# Fitting a minibinder to a bacterial ferredoxin domain

The surface to be covered is a stretch of beta strands and neighbouring loops on a bacterial (2Fe-2S) ferredoxin domain-containing protein. It presents a mixture of aromatic, aliphatic and charged side chains to a helical minibinder of 75 residues.

Target sequence: MRYEKHVFVCLNERPPENPTGCCKAKGSEEILNRMKEEIKKRGLNKKIRINKAGCLDQCAKGVSMVVYPEGVWYGRVTKEDVGEIVESHLVGNRPVSRLRTDQ

Starting binder: GPENLTEEEAYRLAVKVLEEIMEAKSLSEAVRAFRKVRGALKYRRPLRREFHILVRAQVPNEEISSLIRRLTERV

Here is the predicted structure of the unmutated complex.
Amino acid sequence: MRYEKHVFVCLNERPPENPTGCCKAKGSEEILNRMKEEIKKRGLNKKIRINKAGCLDQCAKGVSMVVYPEGVWYGRVTKEDVGEIVESHLVGNRPVSRLRTDQ
Amino acid sequence: GPENLTEEEAYRLAVKVLEEIMEAKSLSEAVRAFRKVRGALKYRRPLRREFHILVRAQVPNEEISSLIRRLTERV
């Protein structure tokens, strides 16, 4: 694996009338961009990759993402959570338990 | 062998192979890449399920995506 960690952020889009909602409707692209900015500011671009992804089958729990190699899934992520995910999990190797959906 | 990989090693291999499948230009190239991870997926049902999801989410070529997802299910 070229990178030490990968994050896949769901950018799936659904029509606004869908009651399940979608990750894109409420800011998954902003979350993606903020994560990329945080990684760049720390000089970690060659170690940690933030990837946009299609549907991760977690529409009801949006915004959703998964982090490898640990296989940690997060849901209901907001832009305010990005700093904690980056500092605690991506840099510090301590997953953010309150956001996990894989337990 | 791939059966003897740690969990972390198996997940790293799965993401490495996913990267190769995303870049594949033919069905045969994608299958060749998939064979590298087949053993790691065989005895790791959670990883196999995640790999299936990620292939669908990340591989834009539908023929490649569909084939690799079917192969993943049949491991």
């Amino acid at each position: 694996m070229r990178y030490e960690k990968h994050v896949f952020v769901c950018l799936n889009e659904r029509p606004p009338e869908n009651p399940t909602g979608c990750c894109k409707a409420k800011g998954s692209e902003e979350i993606l961009n903020r994560m990329k900015e945080e990684i760049k500011k720390r000089g970690l671009n060659k170690k940690i990759r933030i990837n946009k992804a299609g549907c991760l089958d977690q529409c009801a729990k949006g915004v959703s993402m998964v982090v490898y190699p640990e296989g940690v899934w997060y849901g209901r992520v907001t832009k305010e959570d990005v700093g904690e995910i980056v500092e605690s999990h991506l840099v510090g190797n301590r997953p953010v338990s309150r956001l996990r959906t894989d337990q | 062998g791939p059966e003897n990989l740690t969990e972390e090693e198996a997940y790293r291999l799965a993401v490495k192979v996913l990267e190769e499948i995303m870049e594949a230009k033919s069905l045969s190239e994608a299958v060749r890449a998939f064979r590298k991870v087949r053993g790691a997926l065989k005895y790791r049902r959670p990883l196999r399920r995640e790999f299936h999801i990620l292939v669908r989410a990340q591989v834009p070529n539908e023929e490649i995506s569909s084939l690799i997802r079917r192969l993943t299910e049949r491991v």

All structures and binding effects here are model predictions, so experiments might show something different. Each round mutates the current lead, meaning the best binder so far. At first this is the starting design, which has no reliable placement on the target and therefore no contacts we can trust.

## The binder's first and third helices

Problem: Round 1 makes R12W+I53V, replacing a charge in helix 1 with a large ring and shortening a side chain in helix 3. Neither original residue has a known partner. What do you expect?

Solution: The pair is predicted to bind worse. Its placement remains uncertain, and we cannot divide the blame between the mutations.

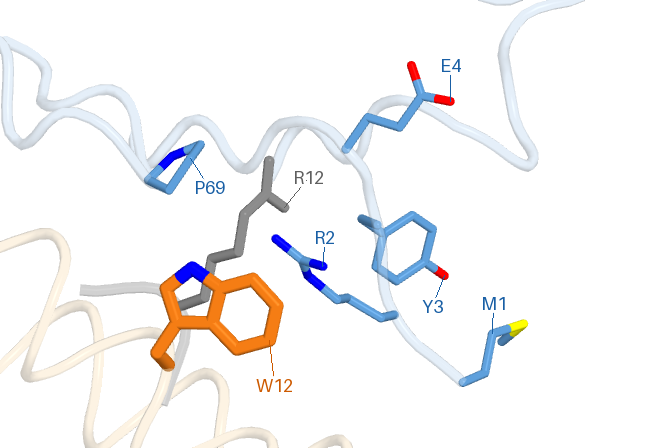
R12W is shown with target Y3, E4 and P69, with the old side chain gray, the new one orange and target residues blue. Each close-up shows one of several predicted models, with close polar atoms joined by dashes; only those that persist from model to model count as bonds in the text.

Problem: Round 2 tries V15L in helix 1. What does one extra carbon do?

Solution: Leucine is predicted to bind worse. It generally suits a helix more than valine does, so size or shape may be the trouble, though there are no dependable contacts to check.

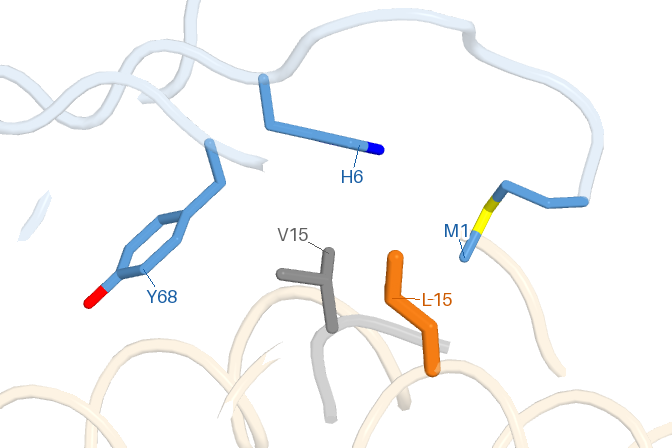
V15L appears with target M1, H6 and Y68.

Problem: Round 3 enlarges a ring in helix 1 and trims helix 3, with Y11W+I53V. How does this combination fare?

Solution: It is predicted to bind worse and finds no settled position. It shares I53V with round 1, but valine is not tested alone, so the cause stays open.

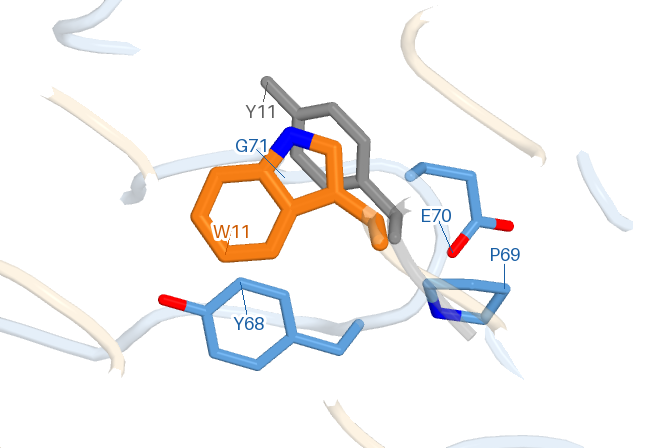
Y11W is drawn with target Y68, P69, E70 and G71.

Problem: In round 4, E50G+L54A removes an acid and most of a leucine from helix 3. What follows from making that room?

Solution: The variant is predicted to bind worse, again without a clear docking position. Lost side-chain surface could contribute, as could glycine's tendency to loosen helices.

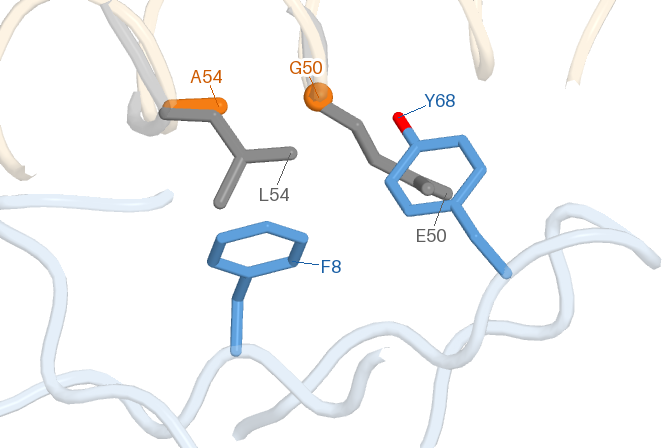
E50G+L54A is shown with target F8 and Y68, the old binder overlaid on the new pose.

Problem: Round 5 makes R12F alone. Does it matter if this helix 1 arginine becomes a nonpolar ring?

Solution: Predicted binding is about the same, so the current lead stays. The ring does not settle the binder on the target either.

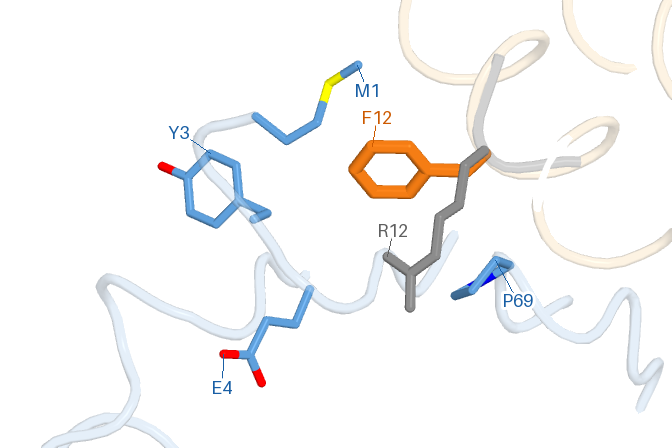
R12F appears with target M1, Y3, E4 and P69.

Problem: Round 6, Y11F, keeps a helix 1 ring but deletes its hydroxyl. How much does that group count?

Solution: The variant is predicted to bind about as well and is not carried forward. The hydroxyl seems to matter little, at least while the binder's placement is unresolved.

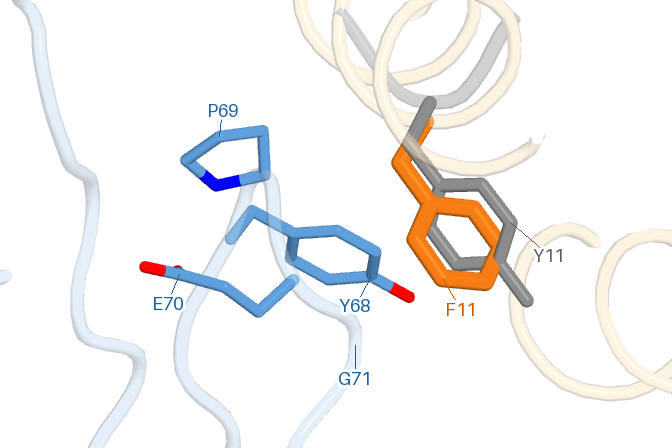
Y11F is shown with target Y68, P69, E70 and G71.

Problem: Round 7 brings R56I to helix 3. What happens when a long, positive side chain becomes branched and greasy?

Solution: With isoleucine, the design is predicted to bind worse. It may miss arginine's ability to pair with an acid, but neither version is placed well enough to tell.

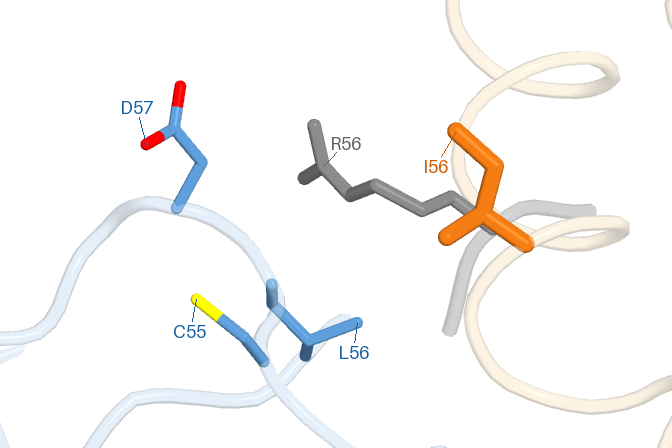
R56I is drawn with target C55, L56 and D57.

Problem: Round 8 returns to helix 1 with V15Y. How does a broad ring compare with compact valine?

Solution: Tyrosine is predicted to bind worse, and its contacts are uncertain. Together with the leucine result, this suggests limited room at position 15.

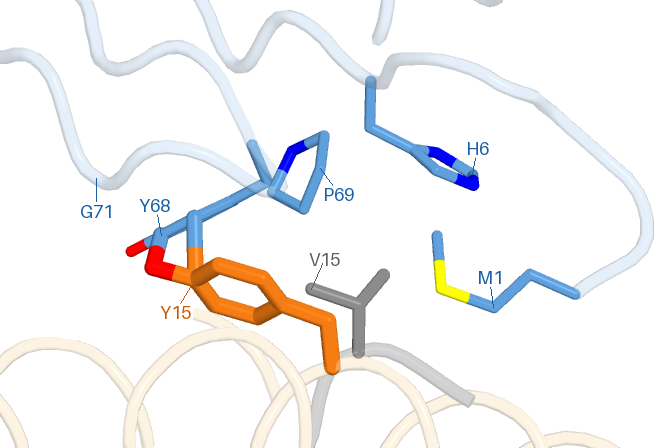
V15Y appears with target H6, Y68, P69 and G71.

Problem: Round 9 puts tyrosine in helix 3 instead, as E50Y. Can it stand in for an acid?

Solution: This design is predicted to bind worse. Both side chains can form hydrogen bonds, so glutamate's charge or shape may matter, although no trustworthy pose supports that inference.

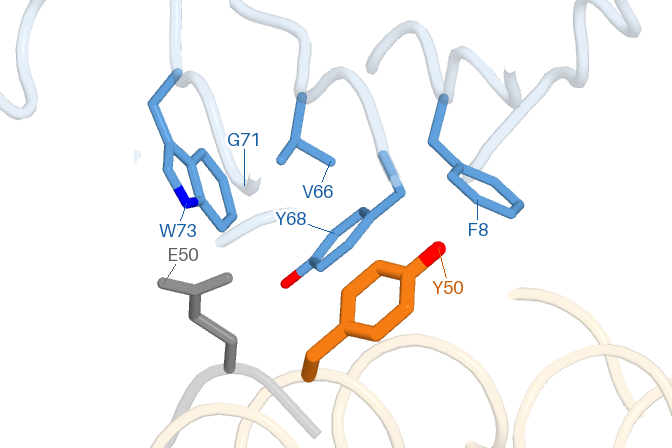
E50Y is shown with target F8, V66, Y68 and W73.

Problem: Round 10 reverses a charge in helix 1 with E19K. Which way does the prediction move?

Solution: The lysine variant is predicted to bind worse and still lacks a defined position. A positive charge seems no more welcome here than a negative one.

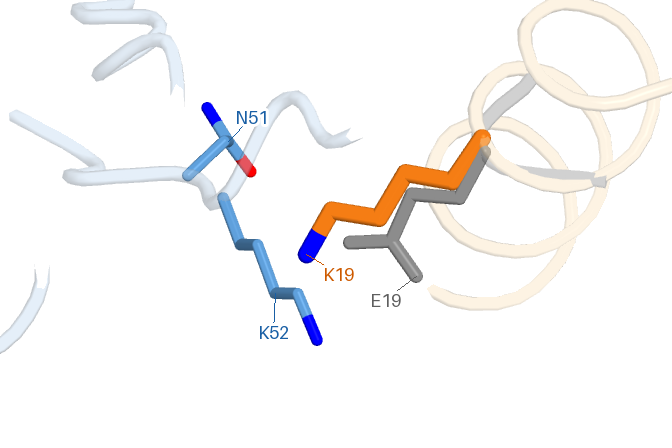
E19K is drawn with target N51 and K52, the old binder overlaid on the new pose.

Problem: Round 11 separates L54A from its partner in round 4. What does this helix 3 truncation do alone?

Solution: By itself, it is predicted to bind worse. Leucine's nonpolar bulk probably contributes something, though the uncertain docking cannot show what.

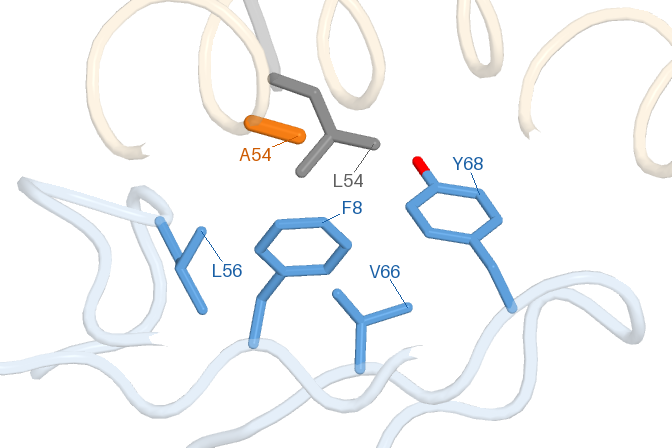
L54A appears with target F8, L56, V66 and Y68.

Problem: Round 12 combines Y11F+L54R, dropping the helix 1 hydroxyl and making position 54 long and charged. What is your guess?

Solution: The combination is predicted to bind worse, with no reliable contacts. Because Y11F alone changes little, arginine is the likelier cause, which fits a preference for nonpolar bulk at 54.

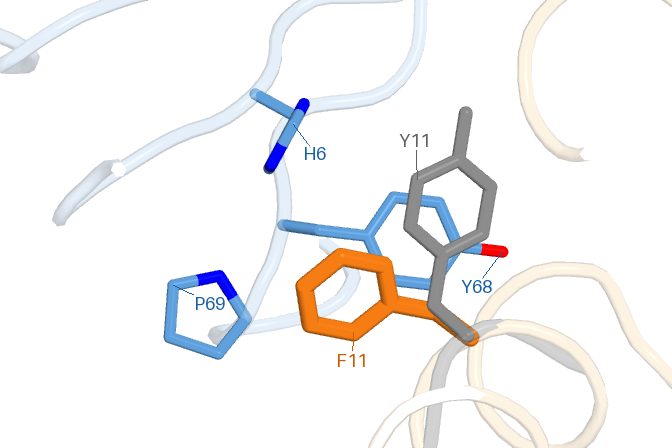
Y11F is shown with target H6, Y68 and P69, the old binder overlaid on the new pose.

Problem: Round 13 makes E8W+I53H, exchanging a helix 1 acid for tryptophan and a helix 3 hydrocarbon for a polar ring. What is the net effect?

Solution: Together they are predicted to bind worse. The binder remains poorly placed, and contacts offer no explanation.

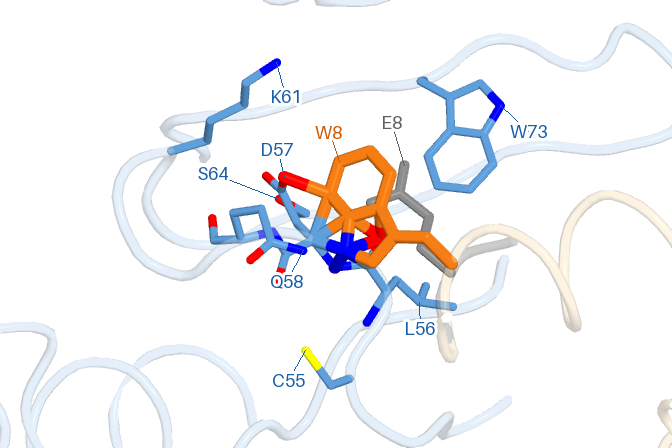
E8W is drawn with target L56, D57 and W73, the old binder overlaid on the new pose.

Problem: Round 14 tries E19M in helix 1, where glutamate has no established partner. What does a flexible, uncharged side chain do?

Solution: The design is predicted to bind far better and becomes the current lead. It now takes a well-defined position, with binder M19 resting against H6 and F8 on the target's strands. Methionine can mould itself to ring faces without the cost of burying a charge, which plausibly explains its advantage over both glutamate and lysine.

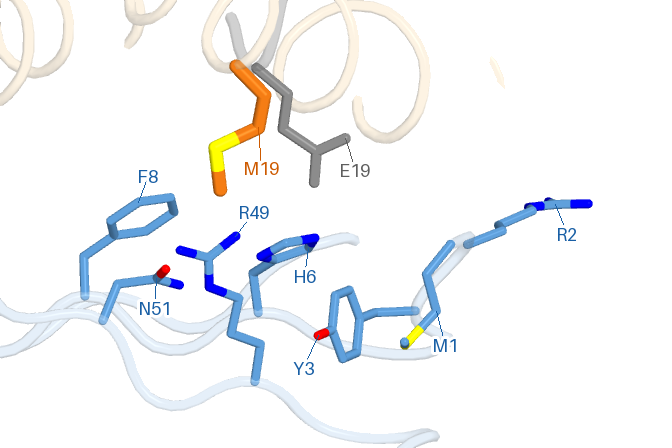
E19M appears with target H6, F8, R49 and N51.

## Target F8 and the loop at P69

Problem: Round 15 adds E8Q+L18F to the current lead, which carries M19. In helix 1, binder E8 lies against target P69, and binder L18 meets target F8. What comes of neutralizing one and making the other aromatic?

Solution: The result is predicted to bind far worse, and the defined placement is lost. Phenylalanine may crowd target F8, or the acid at binder position 8 may matter; this round cannot separate the two. Neither mutation is kept.

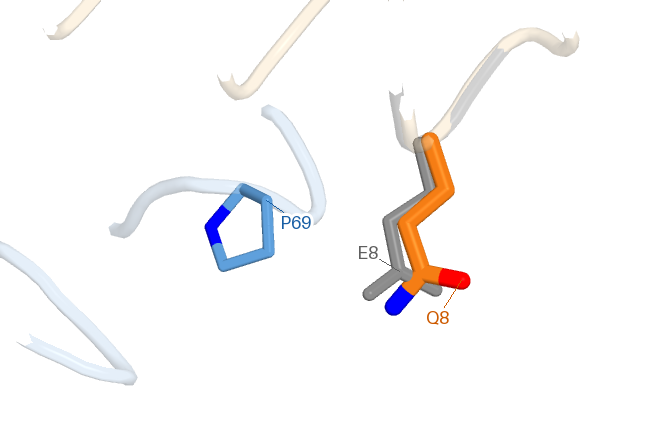
E8Q is shown with target P69, the variant overlaid on the earlier design's pose.

## Along helix 3

Problem: Round 16 makes P46R+Q58T in helix 3. Binder P46 has no consistent contact with the target. Binder Q58 touches target F8 and A53 and hydrogen-bonds to the backbone of target K52 and G54. How does adding a charge at one site and shortening the other work out?

Solution: The pair is predicted to bind better, and both mutations join the current lead. Binder R46 makes a hydrogen bond to the target's G71 backbone and a salt bridge with its D102. Binder T58 stays against target F8 and A53 but loses glutamine's hydrogen bonds. The arginine contacts may outweigh that loss, or threonine may simply fit more comfortably; neither is tested alone.

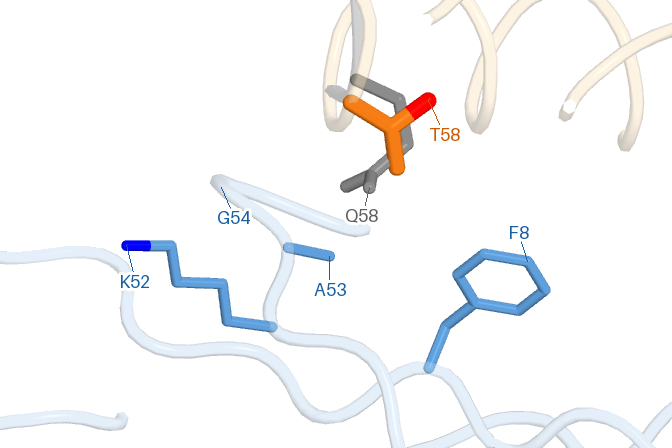
Q58T is drawn with target F8, K52, A53 and G54.

## The whole interface

The best design overall carries E19M+P46R+Q58T. It is predicted to bind far better than the start, with a confidently modelled interface.

Final binder: GPENLTEEEAYRLAVKVLMEIMEAKSLSEAVRAFRKVRGALKYRRRLRREFHILVRATVPNEEISSLIRRLTERV

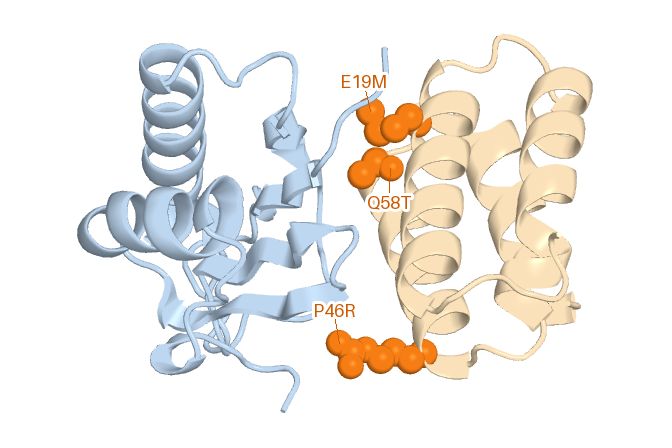
The final complex shows the target in pale blue and the binder in pale orange, with the side chains changed by E19M+P46R+Q58T as orange spheres.

So what does this target want? The predictions favor a largely nonpolar centre laid over the rings on its strands. Binder V15 touches target H6, F8 and Y68, while binder L18, L54 and T58 also gather on F8, with L54 reaching Y68 too. Binder M19, the source of the largest predicted gain, lies against target H6 and R49 in this final model. The favored side chains are compact at 15, flexible and uncharged at 19, and leucine-like at 54.

Around that centre, the predictions favor polar side chains with specific partners. Binder R46 and R56 pair with target D102 and D57, respectively. Binder E50 hydrogen-bonds to target Y68 and W73, and binder R12 to the backbone of target E4. Further packing comes from binder E8 and Y11 around target P69, and from binder I53 on target L56.

The predictions argue against a charge at binder position 19, larger residues at 15, alanine and probably arginine at 54, tyrosine at 50 and isoleucine at 56. Most of these comparisons involve binders of uncertain placement, so their structural reasons are inferred from the final model. E8Q+L18F is also disfavored as a pair. Adding hydrophobic bulk is not enough: the predictions favor nonpolar side chains sized to fit the target's rings, with arginines reaching the acids in its loops.